Changing an antibody against a HicB family protein

Target, a HicB family protein from Cyanophyceae (possibly one domain of it): MLTYKGYTGNIEIDLDTGILFGRVLDIKDVITFQGQTVEEARQEFYNSIDDYLEFCEELGETPEQPLADQLTFQKTP

Starting antibody Fv, numbered sequentially along each chain, with its residues marked VH or VL: VH: QVQLQQSGAELMKPGASVKISCKATGYISRHYSIEWVKQRPGHGLEWIGEINPYYGSTHYNEKFKGKATFTADKSSNTAYMQLSSLTSEDSAVYYCARQPLFRGYGILYWGQGTSVTVSS VL: DIKMTQSPSSMYASLGERVTITCKASQDIGDYLNWFQQKPGKSPKTLIYRADSLLDGVPSRFSGSGSGQDYSLTISSLEYEDMGIYYCLQSYEYPFTFGSGTKLEIK

Structure prediction before any mutation:
Amino acid sequence: MLTYKGYTGNIEIDLDTGILFGRVLDIKDVITFQGQTVEEARQEFYNSIDDYLEFCEELGETPEQPLADQLTFQKTP
Amino acid sequence: QVQLQQSGAELMKPGASVKISCKATGYISRHYSIEWVKQRPGHGLEWIGEINPYYGSTHYNEKFKGKATFTADKSSNTAYMQLSSLTSEDSAVYYCARQPLFRGYGILYWGQGTSVTVSS
Amino acid sequence: DIKMTQSPSSMYASLGERVTITCKASQDIGDYLNWFQQKPGKSPKTLIYRADSLLDGVPSRFSGSGSGQDYSLTISSLEYEDMGIYYCLQSYEYPFTFGSGTKLEIK
């Protein structure tokens, strides 16, 4: 699984196109990314988290915290 | 702030094609789409479709497949809509609009509109 | 396609009145609902996103409410500048669909 700035993501393959699609996990918001290789998809995961955080700042909204950060003392993902 | 600047009004003949541009300024993100919307008097607002200018993916309202074609040039932050085989039914104001692709925002910012008039 | 039934189609109201406009979706749209205001000769302006969130710069007299299929826009105290046409939009599934609009006029 992918991790960045406390967020976790997964990657799935679209078998028809070969495109790697991913989503940030354990949040109600929707943050997605894609790439043609694992390394491209990983970089797009990092970029998408940074884009989300920047978007929240510009709109004046508090970024949703992932559940994994909230569970640091008692449970693992 | 995000601003969307559209190309100017067009007076066209039947059967011609027209290409409308929509230049985005401000924050550039892979997590938005450009929506295209048609407004005719008496017909309200009608969604034509969208393009993600970074990934190039598109979705078309079935009613406009074959009529509208979307492209984008991400180096210039400009999206385009081409309308083909123009008829009087295509006379309208056309808007571009920006949708963040995060949960539930929908359309947040609108262009100023481009009037297309198709003679007779 | 999801049908958005907007009510009323037009209305007259007095300055200072509380005004409510409704949209009913033909299915649950998960709060993927915008409200827009369009003044004569202008492009639409976004008022509300996510059913009840006010976009920055929109006067606090505007509010959105509802869930599932039933949504409302309320102007708590009507002002002269609020005259125009109001539209809802669902962006839950393709094709995105607008309500037919509500024309708000001031007596």
């Amino acid at each position: 699984m992918l991790t960045y700035k406390g967020y976790t993501g997964n990657i799935e393959i679209d078998l028809d196109t070969g495109i790697l699609f991913g989503r940030v996990l354990d949040i109600k918001d929707v943050i997605t990314f894609q790439g043609q290789t694992v390394e491209e998809a990983r970089q797009e995961f990092y970029n998408s988290i940074d884009d989300y955080l920047e978007f929240c700042e510009e709109l004046g909204e508090t970024p949703e915290q992932p559940l994994a950060d909230q569970l640091t003392f008692q449970k693992t993902p | 702030q995000v601003q969307l600047q559209q190309s100017g009004a067009e007076l066209m003949k039947p059967g011609a094609s027209v290409k409308i541009s929509c230049k985005a300024t401000g924050y550039i993100s892979r997590h938005y789409s450009i929506e295209w919307v048609k407004q005719r008097p008496g017909h309200g607002l009608e969604w034509i479709g969208e393009i993600n200018p970074y990934y190039g993916s598109t979705h078309y309202n079935e009613k406009f497949k074959g009529k509208a074609t979307f492209t984008a040039d991400k180096s210039s932050n400009t999206a385009y809509m081409q309308l083909s085989s123009l008829t009087s039914e295509d006379s309208a104001v056309y808007y571009c609009a920006r949708q963040p692709l995060f949960r539930g925002y929908g359309i947040l910012y609108w262009g100023q509109g481009t009037s297309v008039t198709v003679s007779s | 396609d999801i049908k958005m039934t907007q009510s009323p189609s037009s209305m007259y109201a007095s300055l200072g009145e509380r005004v409510t406009i409704t949209c009913k979706a033909s299915q649950d749209i998960g709060d993927y609902l915008n409200w827009f205001q369009q003044k004569p000769g202008k492009s639409p302006k976004t008022l509300i996103y996510r059913a009840d969130s006010l976009l920055d710069g929109v006067p606090s007299r505007f509010s959105g409410s509802g869930s599932g299929q039933d949504y409302s826009l309320t102007i708590s105290s009507l002002e002269y500048e609020d005259m125009g046409i109001y539209y809802c939009l669902q962006s839950y599934e393709y094709p995105f669909t607008f309500g037919s609009g509500t024309k708000l006029e001031i007596k």

Every structure and every gain or loss in binding described here is computed, and none has been measured.

1. What does VH Y55W + F102G + R103K do to the starting design, our first incumbent? In CDR-H2, VH Tyr55 rests on target Gln34 and hydrogen-bonds to Glu44. In CDR-H3, VH Phe102 lies against target Ile31, Tyr52 and Phe55, while VH Arg103 meets target Asp29 with a backbone hydrogen bond. Prediction: the variant comes out behind and is dropped. No reliable pose emerges. Stripping a ring from a hydrophobic patch is a plausible cause, but the three changes cannot be separated.

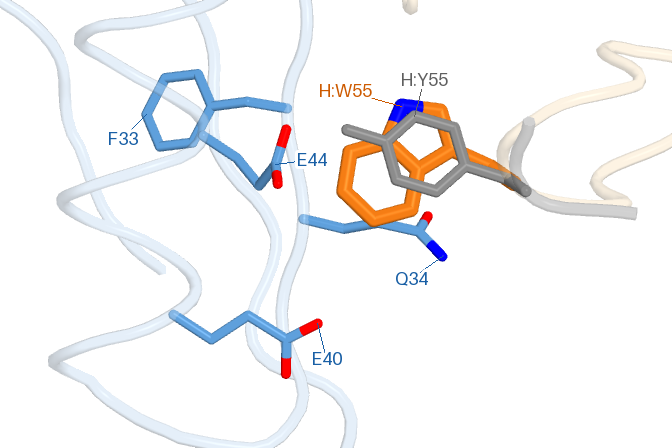
VH Y55W near target Phe33, Gln34 and Glu44, with the old side chain gray, the new one orange and target residues blue. Here and below, any dashes link polar atoms that lie close in one sampled model; only those that persist from model to model count as bonds in the text.

2. How does VH R30Y + Y54S fare? VH Arg30, in CDR-H1, forms salt bridges with target Glu44 and Asp51 and leans on Asn47. VH Tyr54, in CDR-H2, hydrogen-bonds to target Glu44. Prediction: the pair is about harmless, and the incumbent stays. VH Tyr30 reaches target Asp51 through a backbone hydrogen bond, and VH Ser54 has no lasting contact. Gains elsewhere, such as VH Phe102 against target Asp51 and VL Tyr49 against target Leu59, may offset the lost salt bridges.

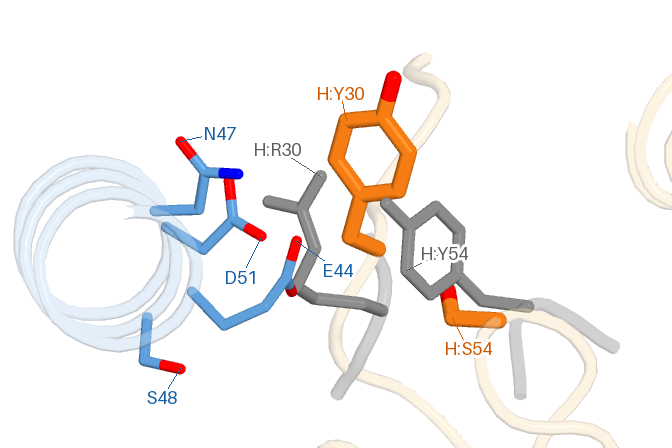
VH R30Y + Y54S beside target Glu44, Asn47, Ser48 and Asp51.

3. What about VH S29K + Y54L + S57N? VH Ser29, in CDR-H1, only grazes target Asp51. VH Tyr54 has its bond to target Glu44, and VH Ser57, in CDR-H2, holds nothing steadily. Prediction: binding is stronger, and this variant becomes the incumbent. VH Lys29 forms salt bridges with target Glu54 and Glu58, which VH Tyr27 now hydrogen-bonds to as well. VH Asn57 bonds to target Gln34, while VH Leu54 hardly reaches target Glu44. A long, positive side chain facing an acidic helix is an attractive explanation, though it is not tested alone.

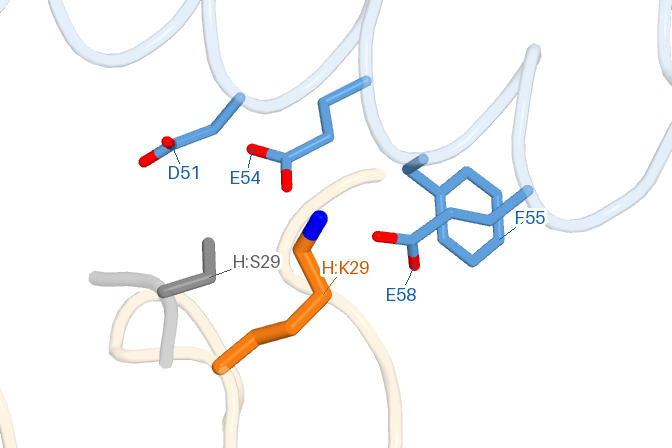
VH S29K with target Asp51, Glu54, Phe55 and Glu58.

4. Next, what is the effect of VH N57L + F102H + Y105H? VH Asn57 has its bond to target Gln34, and VH Phe102 sits among target Ile31, Asp51, Tyr52 and Phe55. VH Tyr105, in CDR-H3, covers target Phe55, Leu59 and Glu61. Prediction: the variant is inferior by the score and is set aside. VH His102 leaves the patch and merely brushes target Asp29 and Val30. VH His105 keeps target Phe55 and bonds to Glu61 but loses Leu59, and VH Leu57 cannot bond to target Gln34. Smaller, more polar rings probably cover this hydrophobic surface less well.

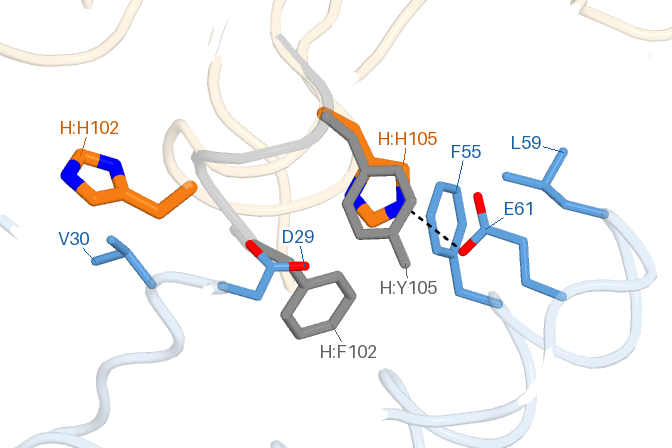
VH F102H + Y105H with target Asp29, Val30, Phe55, Leu59 and Glu61, the old binder laid onto the new pose.

5. Where does VH H31T + G104H + L108D land? VH His31, in CDR-H1, touches target Asn47 and hydrogen-bonds to Asp51. In CDR-H3, VH Gly104 makes a backbone hydrogen bond to target Asp29, and VH Leu108 touches target Phe55. Prediction: it comes out ahead, and all three changes carry forward. VH His104 keeps the backbone bond and adds packing against target Asp29, and VH Lys29 now lies on target Phe55. Yet VH Thr31 scarcely meets target Asp51, and VH Asp108 has no stable contact. The added packing may help, but the contacts explain the gain only in part.

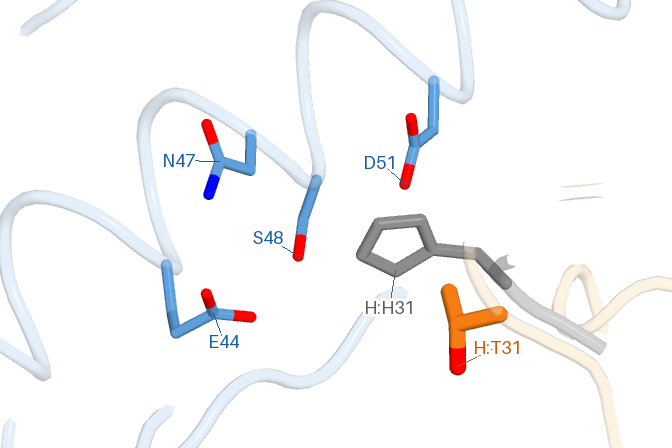
VH H31T near target Glu44, Asn47, Ser48 and Asp51.

6. What happens with VL Y32R + S53D? VL Tyr32, in CDR-L1, hydrogen-bonds to the backbone of target Lys28 and rests on Val30. VL Ser53, in CDR-L2, just skims target Glu61. Prediction: binding is much weaker, so the incumbent stands. Neither new residue holds the target, and the pose shifts. VH Arg103 gains a salt bridge with target Asp29, but both it and VH His104 lose their backbone bonds there. Losing the ring on target Val30 may unseat this loop, and an aspartate near target Glu61 may be repelled.

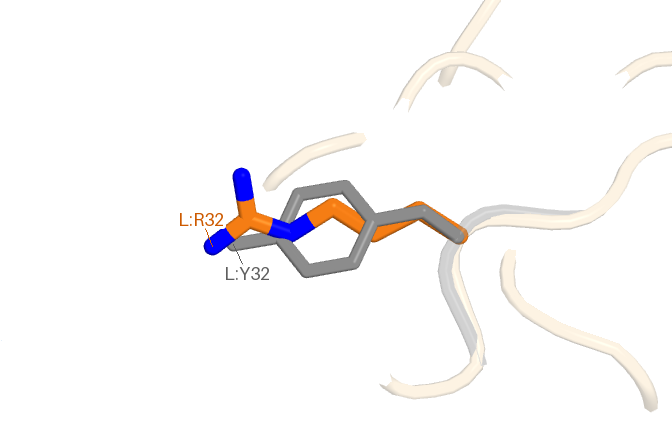
VL Y32R, with the old binder laid onto the new pose and no target residue close enough to draw.

7. How should VH Y27P + R30H + Y55V turn out? VH Tyr27, in CDR-H1, hydrogen-bonds to target Glu54 and Glu58, and VH Arg30 pairs with target Glu44 and Asp51. VH Tyr55 lies across target Phe33, Gln34 and Glu44, bonding to the last. Prediction: the combination is very harmful and is discarded. The complex cannot be placed with confidence. Each change removes a hydroxyl or a positive charge that served the acidic helix, so the losses may add up.

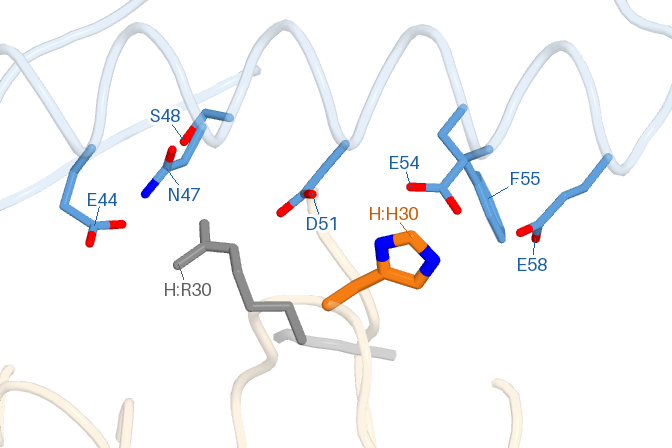
VH R30H with nearby target residues, including Glu44, Asn47 and Asp51.

8. And VH Y27F + Y55H with VL S53R? VH Tyr27 bonds to target Glu54 and Glu58, VH Tyr55 bonds to target Glu44, and VL Ser53 lightly touches target Glu61. Prediction: this variant falls far behind and is not kept. There is no trustworthy pose to inspect. Both VH positions remain aromatic but lose their hydroxyls, which hints that a ring alone is not enough, although the VL arginine could also be responsible.

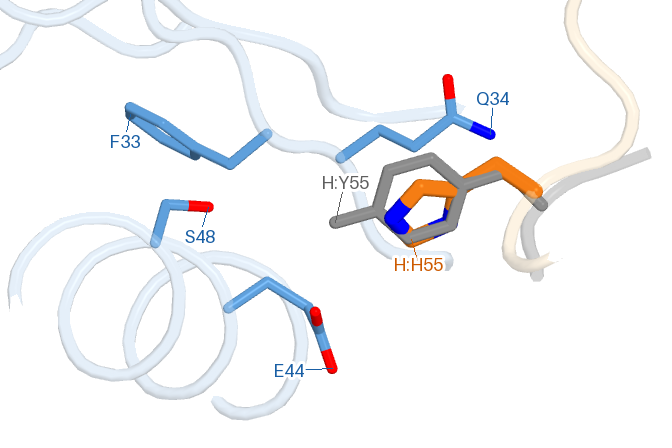
VH Y55H beside target Phe33, Gln34, Glu44 and Ser48.

9. What follows from VH Y27F + R30S? Besides its hydrogen bonds, VH Tyr27 presses on target Glu58. VH Arg30 touches target Asn47 between its salt bridges to Glu44 and Asp51. Prediction: the pair is far inferior by the score, and the incumbent remains. Neither replacement keeps a steady contact, and VH Lys29 loses its hold on target Phe55 and Glu58. CDR-H1 seems to grip the helix as a unit. Since an earlier design tolerated losing VH Arg30, the arginine cannot simply take the blame.

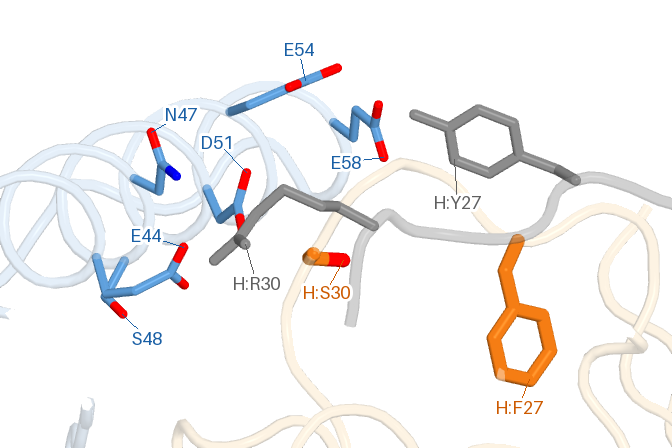
VH Y27F + R30S with target Glu44, Asn47, Asp51, Glu54 and Glu58.

10. What do we get from VH F102Y with VL Y32W? VH Phe102 occupies the patch of target Ile31, Asp51, Tyr52 and Phe55. VL Tyr32 contacts target Val30 and the backbone of Lys28. Prediction: binding is about unchanged, and the incumbent is retained. VH Tyr102 keeps target Ile31 and Tyr52, trading the others for Asp29 and Val30. VL Trp32 stays on target Val30 without the hydrogen bond, and the CDR-H3 backbone bonds to target Asp29 disappear. Large aromatic rings apparently suffice at these two positions.

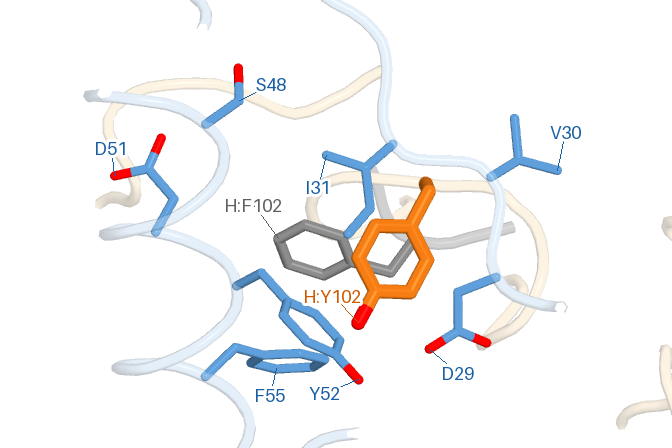
VH F102Y among target Asp29, Val30, Ile31, Asp51, Tyr52 and Phe55.

11. Consider VH Y55N + N57L with VL Y32F: what results? VH Tyr55 spans target Phe33, Gln34 and Glu44, and VH Asn57 by now barely reaches target Gln34. VL Tyr32 holds target Lys28 and Val30. Prediction: the changes are strongly harmful and are abandoned. VH Asn55 and VH Leu57 only brush target Gln34, whereas VL Phe32 still lies on target Lys28, Asp29 and Val30. VH Arg30 gives up target Glu44 for Glu58. Losing VH Tyr55 is the likeliest cause, since that end of the interface lets go of target Glu44.

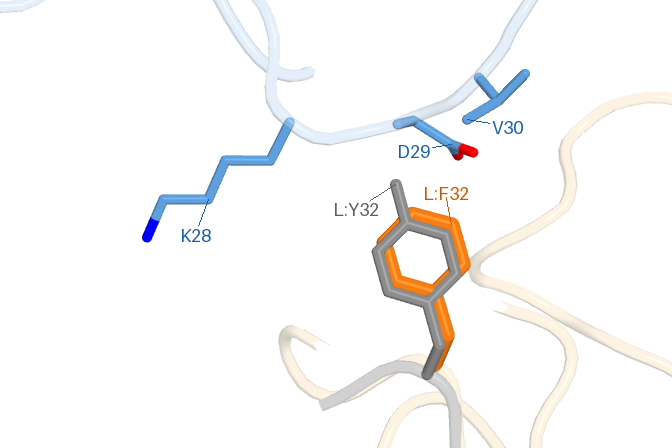
VL Y32F with target Lys28, Asp29 and Val30.

12. How does VH Y55H with VL Y32N + S53D compare? VH Tyr55 sits between the target's Phe33–Gln34 strand and Glu44, VL Tyr32 holds target Lys28 and Val30, and VL Ser53 grazes target Glu61. Prediction: the variant is far behind, leaving the incumbent in place. No dependable pose is found. Giving up tyrosines at two separate sites probably costs too much, and the aspartate adds negative charge against an already acidic target.

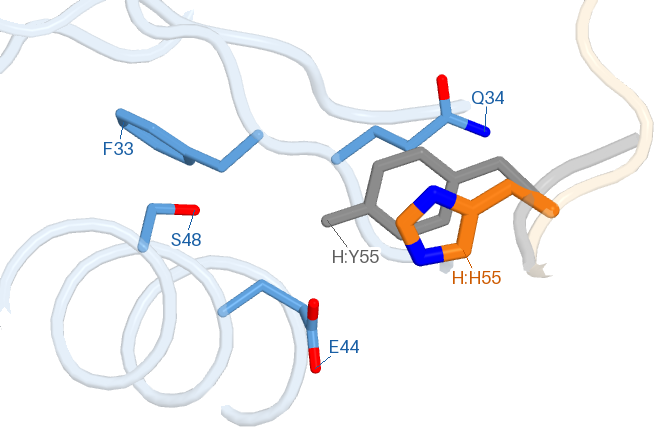
VH Y55H with target Phe33, Gln34, Glu44 and Ser48, the variant laid onto the earlier design's pose.

13. What comes of VH K29R + L101N? VH Lys29 lies on target Phe55 and forms a salt bridge with Glu58. VH Leu101, in CDR-H3, hardly touches target Val30. Prediction: the variant is superior by the score and takes over as incumbent. VH Arg29 keeps the lysine's contacts and adds a hydrogen bond to the backbone of target Asp51. VH Asn101 only skims target Val30 and Thr32. Arginine's broad guanidinium group can serve several acceptors at once, making it the likelier contributor, though the changes arrive together.

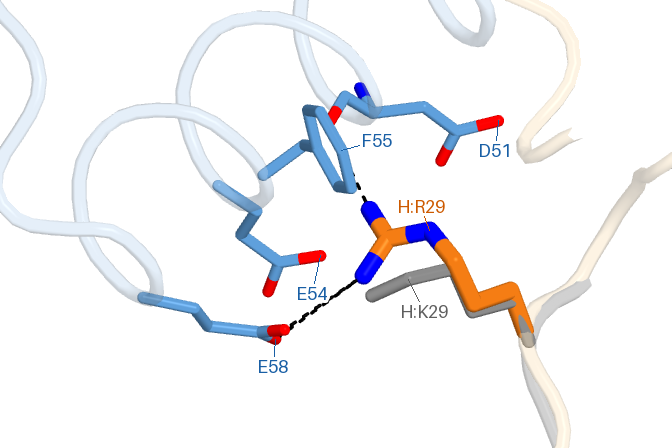
VH K29R with target Asp51, Glu54, Phe55 and Glu58.

14. What is the outcome of VH R29K + P100S with VL Y49F? VH Arg29 engages target Asp51, Phe55 and Glu58, and VH Pro100, in CDR-H3, rests on target Phe55. The framework residue VL Tyr49 touches target Leu59 and hydrogen-bonds to Glu61. Prediction: binding is much weaker, and the variant is dropped. VH Lys29 keeps only the salt bridge to target Glu58, and VL Phe49 retains its packing but loses the bond. VH Ser100 still meets target Phe55, though without proline the loop may be less well braced.

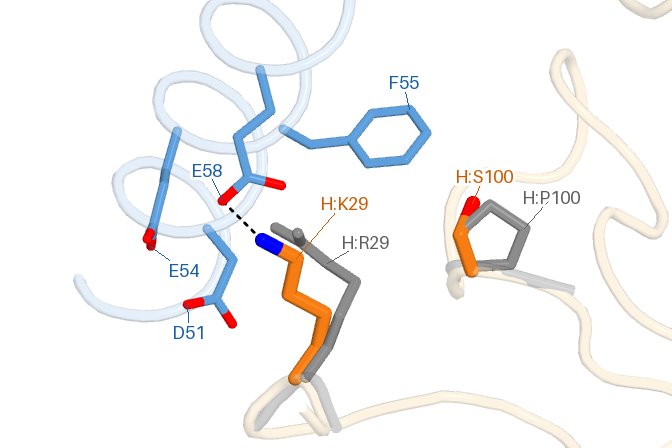
VH R29K + P100S near target Asp51, Glu54, Phe55 and Glu58.

15. What if the changes are VH R29K + Q99H with VL Y49F? VH Arg29 and VL Tyr49 have the contacts just described, and VH Gln99, in CDR-H3, has no lasting one. Prediction: this set is harmful and is not adopted. VH Lys29 again holds only target Glu58, VL Phe49 cannot bond to target Glu61, and VH His99 stays out of contact. The lost bonds probably account for the drop. It is milder than in the previous variant, which suggests that VH Pro100 matters, unless the histidine compensates.

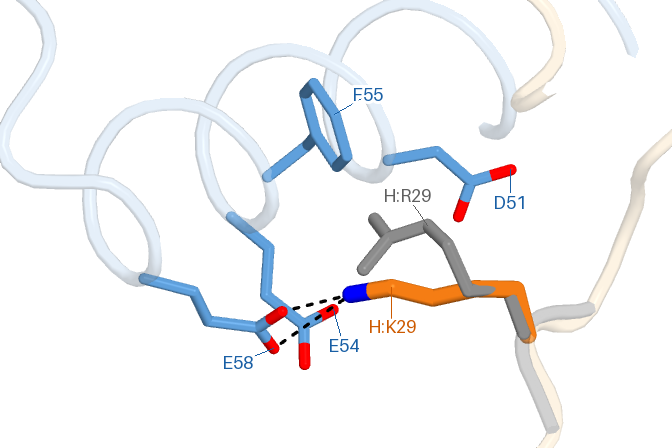
VH R29K beside target Asp51, Glu54, Phe55 and Glu58.

16. How does VH R29K + P100S + R103L do? VH Arg29 and VH Pro100 both lie on target Phe55, the arginine also bonding to target Asp51 and Glu58. VH Arg103 touches target Val30 and makes a backbone hydrogen bond to Asp29. Prediction: it is markedly inferior by the score, so the incumbent holds. VH Lys29 is left with target Glu58, and VH Ser100 stays on target Phe55. VH Leu103 keeps target Val30 but loses the bond, and VL Tyr32 slips off that valine. Leucine has the same backbone groups as arginine, so the missing bond suggests a subtly altered loop.

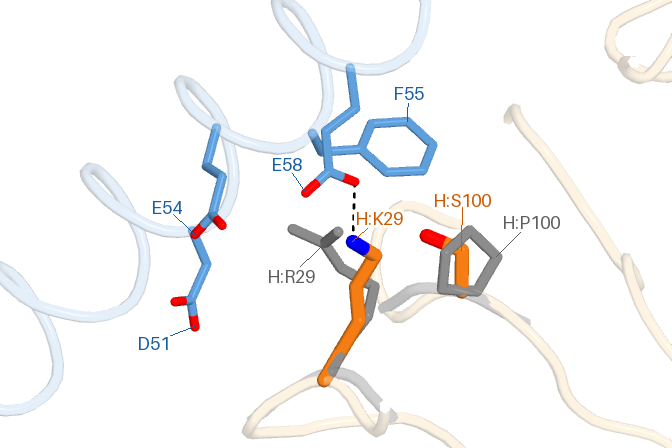
VH R29K + P100S with target Asp51, Glu54, Phe55 and Glu58.

17. And what of VH R29K + R103L with VL Y49F? VH Arg29 holds target Asp51, Phe55 and Glu58, VH Arg103 holds target Asp29 and Val30, and VL Tyr49 holds target Leu59 and Glu61. Prediction: the variant trails by a wide margin and is discarded. VH Lys29 loses only target Asp51, but VL Phe49 loses target Glu61 entirely. VH Leu103 barely meets target Val30, and VL Tyr32 again leaves it. Both leucine variants loosen this loop contact, so the arginine may help organize it.

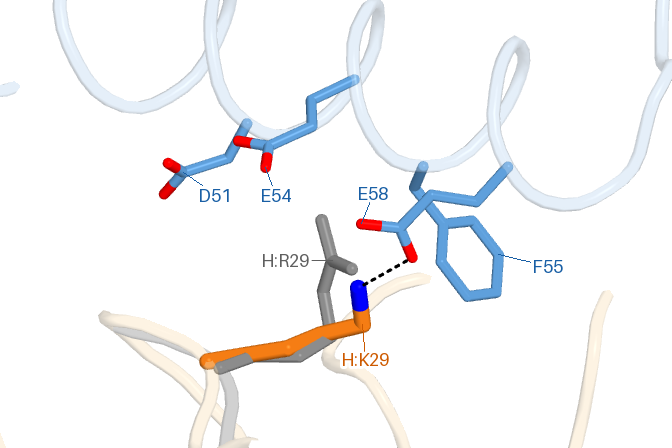
VH R29K near target Asp51, Glu54, Phe55 and Glu58.

18. What does VH R30K + N101Q + Y105S bring? VH Arg30 pairs with target Glu44 and Asp51 and touches Asn47. VH Asn101 skims target Val30 and Thr32, and VH Tyr105 covers target Phe55 and Leu59. Prediction: binding is far weaker, and the incumbent stays. No convincing pose is obtained. Serine is too small to replace the ring on the hydrophobic patch, and lysine may span the two carboxylates less well, but neither explanation is isolated.

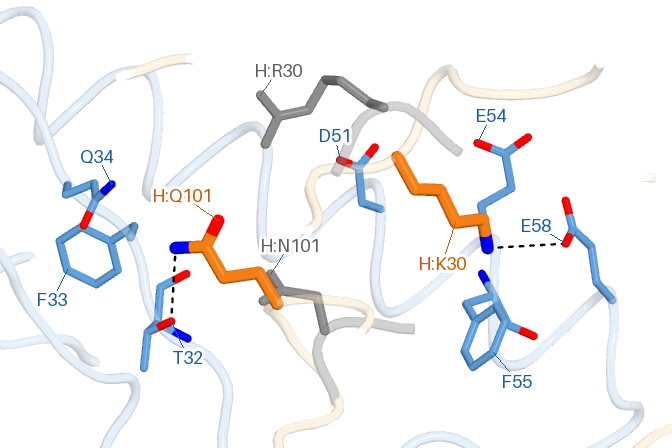
VH R30K + N101Q with target residues including Thr32, Gln34, Asp51 and Phe55.

The best design overall is variant 13, which carries VH S29R + H31T + Y54L + S57N + L101N + G104H + L108D and an unchanged VL. It comes out far ahead of the start in the prediction, with a modelled interface of moderate confidence.

Its sequence: VH: QVQLQQSGAELMKPGASVKISCKATGYIRRTYSIEWVKQRPGHGLEWIGEINPLYGNTHYNEKFKGKATFTADKSSNTAYMQLSSLTSEDSAVYYCARQPNFRHYGIDYWGQGTSVTVSS VL: DIKMTQSPSSMYASLGERVTITCKASQDIGDYLNWFQQKPGKSPKTLIYRADSLLDGVPSRFSGSGSGQDYSLTISSLEYEDMGIYYCLQSYEYPFTFGSGTKLEIK

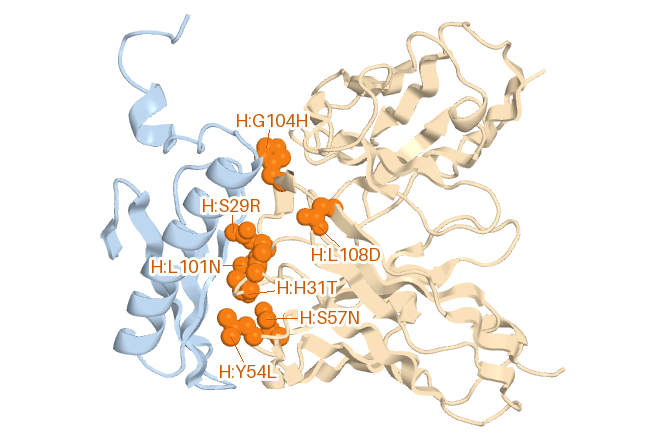
The whole final complex, with the target pale blue, the binder pale orange and side chains that differ from the start as orange spheres.

So what does this target want? Along its acidic helix, the predictions favor long positive side chains and tyrosine hydroxyls: VH Arg29 and VH Tyr27 at target Glu58, VH Arg30 at target Glu44 and Asp51, and VH Tyr55 between target Glu44 and the neighboring strand. Over the patch of target Ile31, Tyr52, Phe55 and Leu59, they favor large aromatic rings at VH positions 102 and 105, alongside VH Pro100. At the target's Lys28–Val30 loop they favor VH Arg103, VH His104 and an aromatic ring at VL position 32. VL Tyr49 and VL Arg50 meet target Glu61 with a hydroxyl and a positive charge.

The predictions weigh against replacing these rings with small or more polar side chains, removing the hydroxyls that face glutamates, returning VH position 29 to lysine, and placing an aspartate near target Glu61. Because every variant combines changes, these preferences are inferred from groups of changes and are not established one residue at a time.